Q: The target is the ABC transporter substrate-binding protein from Holdemanella biformis.
Target sequence: MNNKIMKSGLAAMMAASLVGCSSSSSDNSNNVLTVGITAQMNGVFSPLYYESAYDAYAINLIYQSMLQYDENEELQPVLAKELPTISDDGKTVTFKLNKGVKFSDGSKLTSSDVKYTFTVLADPSYTGRFSSDVENIEGYKEYHDGDATELSGIETPDDYTVVFHMTQPRIDAVTTFGTRAICSDTQYKYKKGHISKIEKDTSNPIGSGAYKLNRHI
The binder is a 71-residue minibinder.
Starting binder sequence: GDDDDDLVKDLDEMEDYDKGSFTFLEFNSLFPDATLEEVKKMFRRQLRQAAAAGNAADLPPIFLKKTKKKQ

The predicted pose of the binder on its target:
Amino acid sequence: MNNKIMKSGLAAMMAASLVGCSSSSSDNSNNVLTVGITAQMNGVFSPLYYESAYDAYAINLIYQSMLQYDENEELQPVLAKELPTISDDGKTVTFKLNKGVKFSDGSKLTSSDVKYTFTVLADPSYTGRFSSDVENIEGYKEYHDGDATELSGIETPDDYTVVFHMTQPRIDAVTTFGTRAICSDTQYKYKKGHISKIEKDTSNPIGSGAYKLNRHI
Amino acid sequence: GDDDDDLVKDLDEMEDYDKGSFTFLEFNSLFPDATLEEVKKMFRRQLRQAAAAGNAADLPPIFLKKTKKKQ
Repeated sequence: MNNKIMKSGLAAMMAASLVGCSSSSSDNSNNVLTVGITAQMNGVFSPLYYESAYDAYAINLIYQSMLQYDENEELQPVLAKELPTISDDGKTVTFKLNKGVKFSDGSKLTSSDVKYTFTVLADPSYTGRFSSDVENIEGYKEYHDGDATELSGIETPDDYTVVFHMTQPRIDAVTTFGTRAICSDTQYKYKKGHISKIEKDTSNPIGSGAYKLNRHI
Repeated sequence: GDDDDDLVKDLDEMEDYDKGSFTFLEFNSLFPDATLEEVKKMFRRQLRQAAAAGNAADLPPIFLKKTKKKQ
């Protein structure tokens, strides 16, 4: 029931039209969006740990991913400046990021946040359902099962470039890496094996999208 | 499809659904923001993508309203 469709379809950012406005300094606090649902919500507003389609609606308003499907079911850049490039052997995917994107707490969105987001999915203590997104990244076993201090297959050559190295080609790599909502690496201090706060404190989401959760009634 | 229009509604239409639990989320806009119709269009797009994969029947209706606050 809760299958990959909920993950990919609901993770596709509706905010593509909103990215063009994200650099404005205007305070738009006069505008409030109210979303009503005739069902219970779990209140897990984390791209890394959500399980409910209802929580995904909130996540899709609050967060952005590097790419998003458009109305023709084609991937379009959102946080990425352009579509990613893929190496000739299909094992390396490179994203270039837009500059000037900020999270709702005012912090900058950079390649460090992308690496953080995917590294949490590989953490030895990660109990969520998205670890398959990162299991074929080079260095996964060494990080997840061994003593490596970083997931070496994700490189950040500068603040606006992210390079994913895989152990083998993956036909869905662009979708898998491109449609994950990007989390702030400054909201919680990340330490390998010690991610319980990232898991448990998901009711105060910090995303780069056009909306900030005000309250859950 | 037209079925996704049936699932993305104005908040005032909740009166026609007299059953089930109701949950509300409230969001502040952080910068110049999509109109209500643009927000509805975005949700309809996601529902169409879910329906293409065979899951639209499991998705609940979403009721939307934009208001001004801090008046």
Every structure and every binding outcome discussed here is computed; none has been measured in a lab. The first change is Val39Ala, in the binder's helix 1. Rank it against the starting design: which is predicted to bind the target more strongly?

A: The Val39Ala variant is predicted to bind more strongly, so it becomes the best design so far. Binder Val39 packs against the target's Leu33, and Ala39 still does. The larger differences are elsewhere, because the modelled pose shifts. Binder Lys66 now reaches target Asn30, with its side chain hydrogen-bonding to the backbone there, and also packs on Leu33. In exchange, binder Phe24 loses its backbone pairing with target Ile217. A plausible reading is that the smaller side chain lets the binder settle differently.

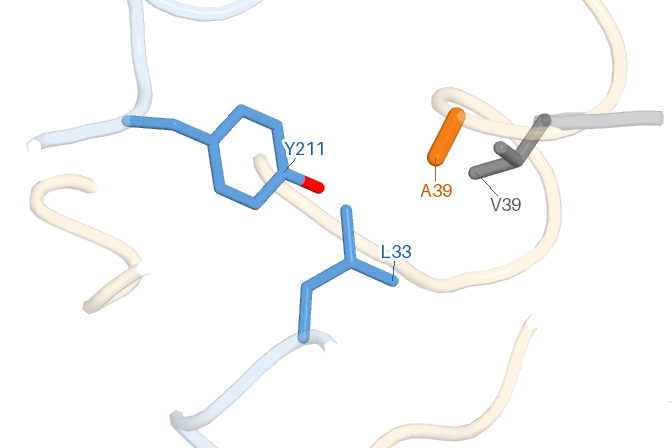
Val39Ala, with the old side chain in gray, the new one in orange and the target's Leu33 and Tyr211 in blue. The close-ups each come from a single predicted structure, whose polar contacts are dashed; the description keeps to bonds found in a majority of the models.

Q: Next is Phe27Leu/Ala34Leu, one change in strand 2 and one in the loop after it. Would this variant be preferred over the best design so far for engaging the target?

A: No, the best design so far is predicted to bind far better. Its Phe27 pairs backbone to backbone with target Leu33 and packs on a broad group: Val35, Ala58, Leu61, Ile62, Tyr211, Lys212 and Leu213. Leu27 keeps the pairing but packs only on Leu33. Leu34 does gain Leu33 and Leu61 beside the Tyr211 that Ala34 already touches. Losing the large aromatic ring probably hurts, though the two changes came together and can't be separated.

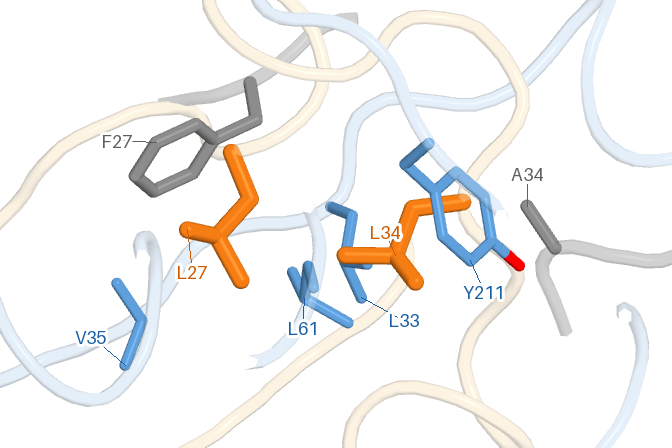
Phe27Leu/Ala34Leu, with the old binder laid onto the new pose, near target Leu33, Val35, Leu61 and Tyr211.

Q: Take Arg45Tyr/Leu64Val, in helix 1 and strand 3. Is this variant worse at binding the target than the best design so far?

A: Yes, it is predicted to be far worse. Arg45 sits by a polar stretch of the target, hydrogen-bonding to Gln68 and to the backbone of Tyr69 and packing on Asp70. Leu64 packs on target Leu33 and Val35. The model doesn't settle on a reliable placement for the variant, so there are no new contacts to read. Tyr45 gives up a positive charge near Asp70, and Val64 is smaller than Leu; either could matter, and this pair doesn't say which.

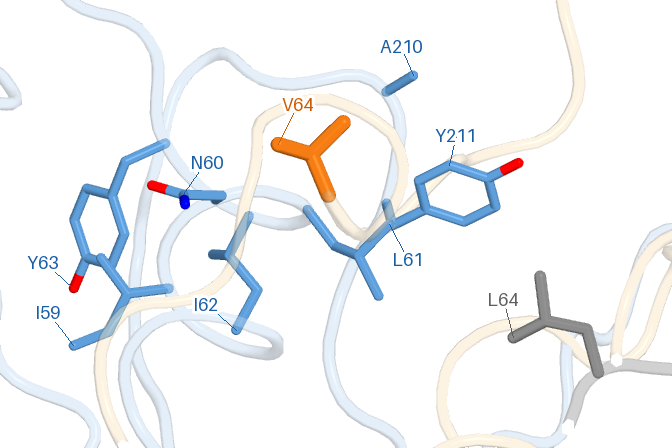
Leu64Val, with the variant laid onto the earlier design's pose, near target residues including Leu61, Ile62, Tyr63 and Tyr211.

Q: Now Asn28Asp/Gln46Lys, in strand 2 and helix 1. Does it compromise binding relative to the best design so far?

A: No, it is predicted to roughly match it, and the best design stays as it was. Residue 28 keeps its backbone pairing with target Lys212 whether it is Asn or Asp. Lys46 still packs on target Tyr57 and Asn60, as Gln46 does, but loses the side-chain hydrogen bond to Asn60. Most of the local contacts survive, which fits the even result, although two small opposing effects could also cancel out.

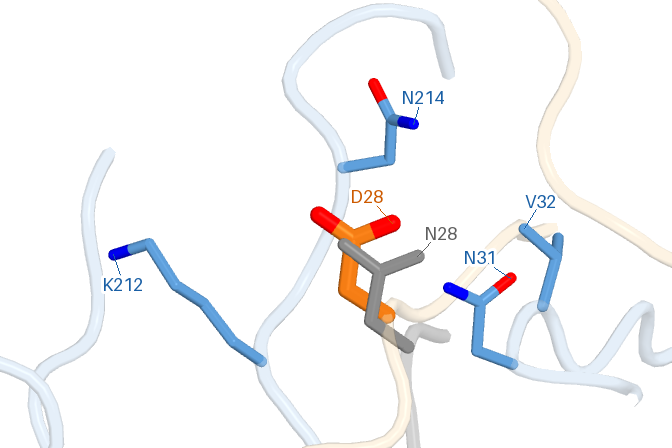
Asn28Asp, near target Asn31, Val32, Lys212 and Asn214.

Q: What happens to predicted binding if we go with Leu64Phe, in strand 3?

A: It gets much weaker, by prediction. Leu64 packs on target Leu33 and Val35; Phe64 keeps only Val35. The pose shifts too: binder Ser21 loses its backbone pairing with target Ala39, and Lys66 lets go of Asn30. Phe24 regains its pairing with Ile217, but that evidently doesn't make up the difference. The bulkier ring may simply be too large for this spot.

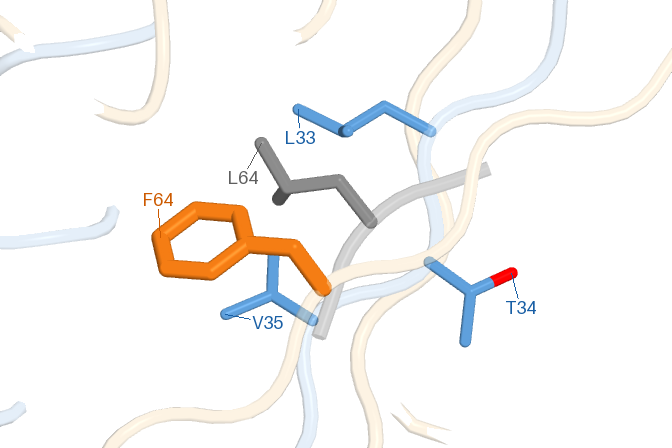
Leu64Phe, near target Leu33, Thr34 and Val35.

Q: Rank Phe27Trp/Asp58Glu, in strand 2 and a loop, against the best design so far: which is expected to bind more strongly?

A: The best design so far is; the variant is predicted to be worse. Trp27 leaves the patch that Phe27 fills and lies instead against target Phe103, Ser104, Ser208, Ala210, Tyr211 and Lys212. The backbone pairing with Leu33 goes, replaced by one with Ala210. Neighbouring strand 2 pairings move as well, including the loss of the one between binder Thr23 and target Ile37. Asp58 has only a marginal contact with Tyr54, and Glu58 has no lasting one. Trp is still aromatic, so its extra size is a likelier problem than its character, but the paired change leaves some doubt.

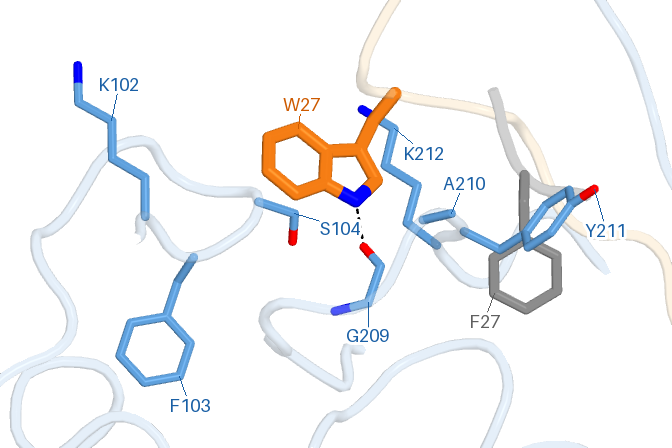
Phe27Trp, with the old binder laid onto the new pose, near target Phe103, Ser104, Ala210, Tyr211 and Lys212.

Q: Consider Asn28Leu, in strand 2. Would it be preferred over the best design so far for engaging the target?

A: No, the best design so far is predicted to bind far better. Asn28 pairs through its backbone with target Lys212. With Leu28 the model finds no dependable placement, so what replaces that contact is unknown. Asp was tolerated here alongside another change, so the loss of a polar side chain is a reasonable suspect.

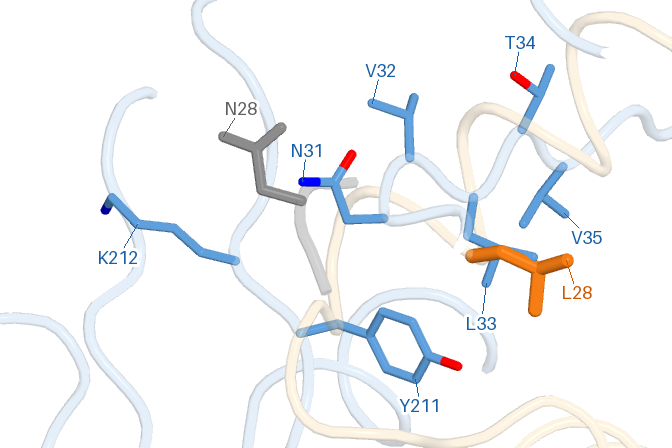
Asn28Leu, with the variant laid onto the earlier design's pose, near target Asn31, Val32, Tyr211 and Lys212.

Q: Next, Leu11Arg/Leu25Ala, in a loop and in strand 2. Is it worse at binding the target than the best design so far?

A: Yes, far worse by prediction. Leu11 packs on target Thr34. Leu25 pairs through its backbone with Val35 and packs on Met41, Phe45 and Leu213. The variant has no trustworthy modelled pose to compare. Ala25 offers much less greasy surface and Arg11 brings a charge, so both are candidates, and nothing here isolates either.

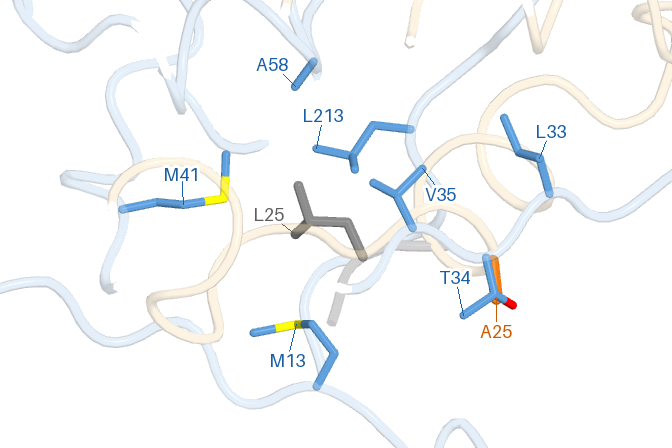
Leu25Ala, with the variant laid onto the earlier design's pose, near target Val35, Met41, Ala58 and Leu213.

Q: Does Ala34Gly/Thr67Ile, in a loop and in strand 3, compromise binding relative to the best design so far?

A: Yes, it is predicted to compromise it severely. Ala34 packs on target Tyr211, while Gly34 only grazes it. Thr67 pairs through its backbone with Asn31 and Val32; Ile67 keeps only Val32. Nearby, binder Lys66 loses its hold on Asn30, and Leu59 loses Tyr54. Some strand 2 contacts appear, including Phe24 with Ile217. The losses fit the direction of the result but don't clearly explain its size, or which change is responsible.

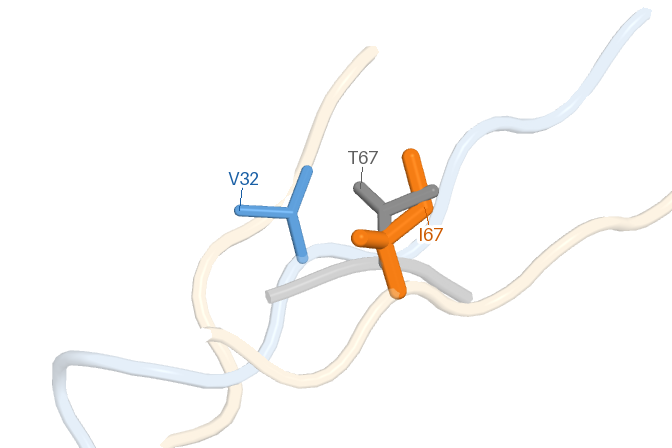
Thr67Ile, with the old binder laid onto the new pose, near target Val32.

Q: What happens to predicted binding with Arg48His/Leu59Met, in helix 1 and a loop?

A: Nothing much; it is predicted to be roughly unchanged, and the best design stays as it was. Arg48 makes only slight contact with target Glu71, whereas His48 packs on Glu73. Leu59 packs on Tyr54, and Met59 turns to Tyr57. Both residues at 59 are hydrophobic and both find a tyrosine, which may be why the swap costs little. Elsewhere, binder Phe43 gains Val35 and Phe63 loses Thr38.

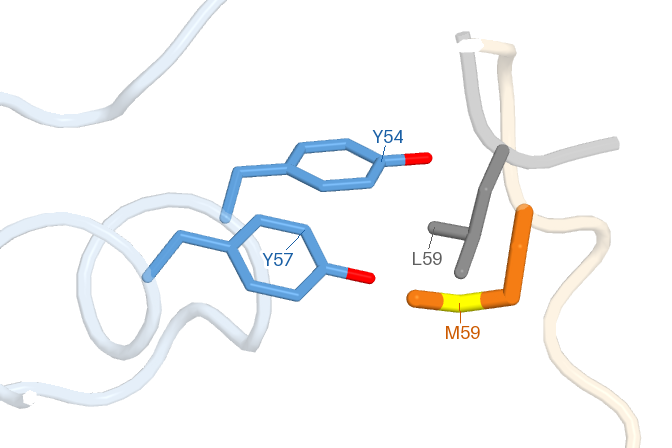
Leu59Met, near target Tyr54 and Tyr57.

Q: Rank Glu26Asp, in strand 2, against the best design so far: which is predicted to bind more strongly?

A: Neither; they look equivalent. Glu26 packs on target Val32 and pairs through its backbone with Asn214. Asp26 keeps both, and adds packing on Asn214 and a hydrogen bond to Thr34. The acidic charge is the same in either case, and the extra contacts bring no predicted gain.

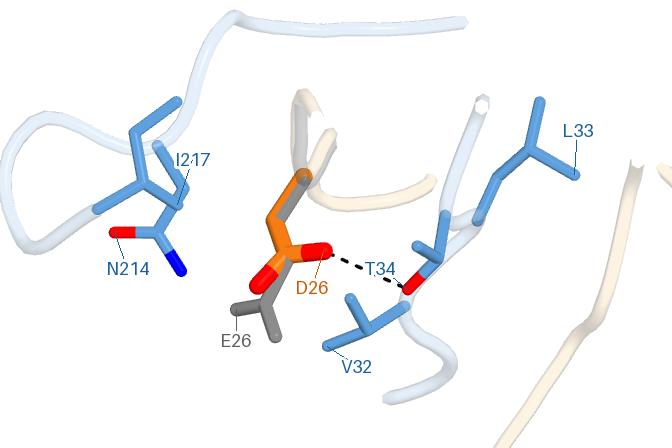
Glu26Asp, with the old binder laid onto the new pose, near target Val32, Thr34 and Asn214.

Q: Would Phe43Leu, in helix 1, be preferred over the best design so far for engaging the target?

A: No, the best design so far is predicted to bind better. Leu43 still packs on the same two target residues as Phe43, Tyr57 and Leu61. The one listed loss is distant: the backbone pairing between binder Ser21 and target Ala39. Contacts alone explain little, but Leu is smaller and lacks the aromatic ring that Phe sets against Tyr57, so the packing may be poorer.

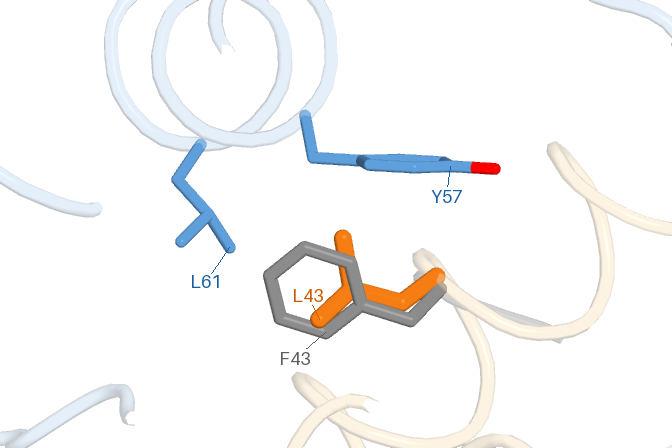
Phe43Leu, with the old binder laid onto the new pose, near target Tyr57 and Leu61.

Q: Is Ile62Lys, in strand 3, worse at binding the target than the best design so far?

A: Yes, far worse by prediction. Ile62 packs on target Tyr57, and Lys62 finds no stable partner. The pose shifts, and other contacts go with it: Thr23's side-chain hydrogen bond to the backbone of Ala39, Leu25 on Leu213 and Leu59 on Tyr54. A charged side chain is probably a poor substitute for a greasy one here.

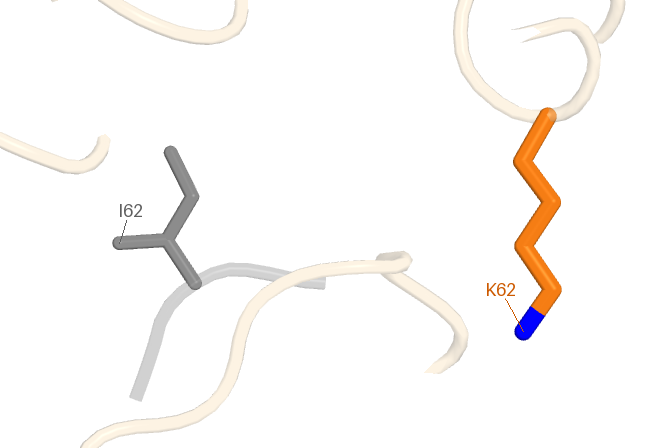
Ile62Lys, with the old binder laid onto the new pose; no target residue is close enough to be drawn.

Q: Does Gln49Arg/Lys66Leu, in helix 1 and strand 3, compromise binding relative to the best design so far?

A: Yes, badly, according to the prediction. Gln49 packs on target Tyr69. Lys66 hydrogen-bonds through its side chain to the backbone of Asn30 and packs on Asn30 and Leu33. The variant's pose is too uncertain to give new contacts. Leu66 can't make that side-chain hydrogen bond, which is a likely cost, but the Arg49 change may contribute too.

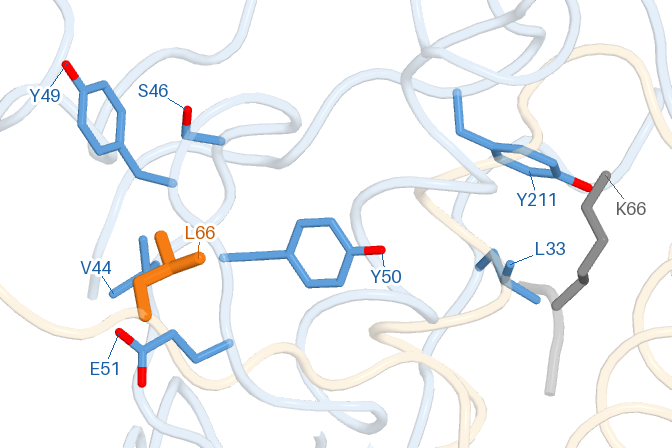
Lys66Leu, with the variant laid onto the earlier design's pose, near target residues including Leu33, Tyr49, Tyr50 and Tyr211.

Q: What happens to predicted binding if we go with Phe22Tyr/Thr23Arg, neighbours in strand 2?

A: It improves, so both changes are carried forward with Val39Ala. Phe22 packs on target Thr38; Tyr22 packs on Gly36, Ile37 and Thr38. Arg23 keeps Thr23's backbone pairing with Ile37 and its packing on Met41. It gives up the side-chain hydrogen bond to Ala39's backbone but packs on Ala39 instead. The broader contact from two larger side chains may account for the gain, though their shares can't be told apart.

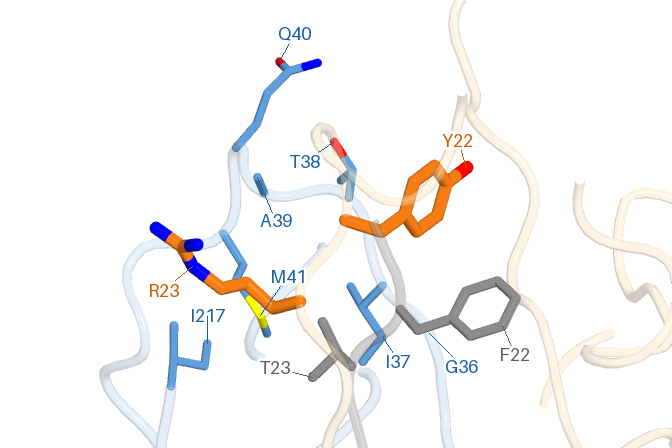
Phe22Tyr/Thr23Arg, near target Gly36, Ile37, Thr38, Ala39 and Met41.

Q: Rank Asn28Gln/Thr67Tyr, in strands 2 and 3, against the best design so far: which is predicted to bind more strongly?

A: The best design so far, by a wide margin. Its Asn28 pairs through the backbone with target Lys212 and hydrogen-bonds to Asn214, while Thr67 pairs through its backbone with Asn31 and Val32. The variant yields no pose firm enough to show what becomes of these. Gln is polar like Asn but longer, and Tyr is far bulkier than Thr, so size could be the trouble at either position.

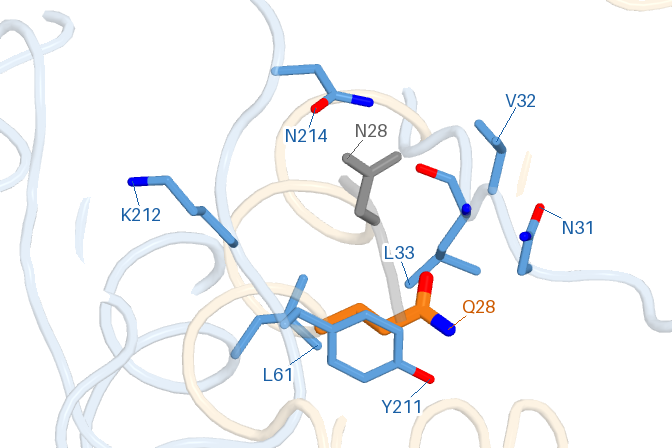
Asn28Gln, with the variant laid onto the earlier design's pose, near target Asn31, Leu33, Lys212 and Asn214.

Q: Which design ends up as the overall best?

A: The one carrying Val39Ala, Phe22Tyr and Thr23Arg. It is predicted to bind far more strongly than the starting design, and its modelled interface is confident.
Final binder sequence: GDDDDDLVKDLDEMEDYDKGSYRFLEFNSLFPDATLEEAKKMFRRQLRQAAAAGNAADLPPIFLKKTKKKQ

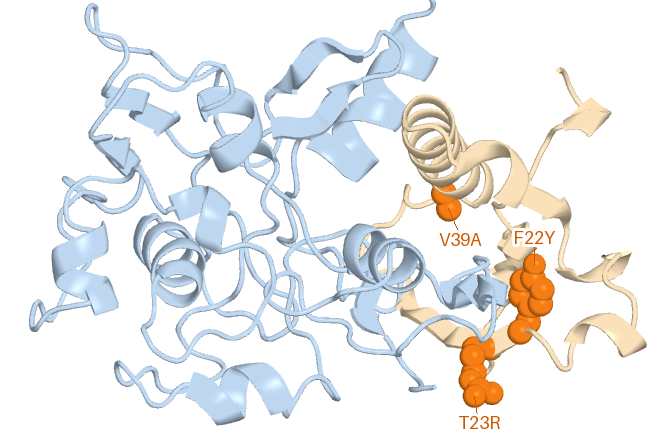
The whole final complex, with the target in pale blue, the binder in pale orange and the side chains that differ from the start as orange spheres.

Q: So what does this target want from a binder?

A: The predictions favor two binder strands laid along the target's 31 to 39 stretch. Much of that contact is backbone pairing: binder residues 21, 23, 25, 27 and 29 in and beside strand 2, and 63, 65 and 67 in strand 3. Side chains then decide how well the strands sit.

The greasy centre looks the least forgiving. Position 27 favors Phe, which covers target Val35, Leu61 and Tyr211; Leu and Trp both did worse, each alongside another change. Position 43 also favors Phe over Leu, against Tyr57 and Leu61. Position 62 wants a hydrophobic residue such as Ile, and Lys is one to avoid. Position 64 favors Leu: Phe alone was far worse, and Val failed in a pair. Leu25 is best kept as well, though its only test was a shared one.

Around that centre, position 28 suits a small polar residue. Asn works and Asp seems tolerated, Leu is strongly disfavored, and Gln failed alongside Thr67Tyr. Position 26 accepts either acid. Lys66, Ala34 and Thr67 look worth keeping, but every change there came with another. At the edge, Tyr22 with Arg23 is favored as a pair, and Ala is favored over Val at 39. Positions 46, 48 and 59 appear more permissive, since Lys, His and Met there cost little in paired tests.

The broader lesson is that counting contacts isn't enough. Some variants gain new ones and are still predicted to bind worse, so protect the strand pairing and the hydrophobic centre first, then adjust the edges.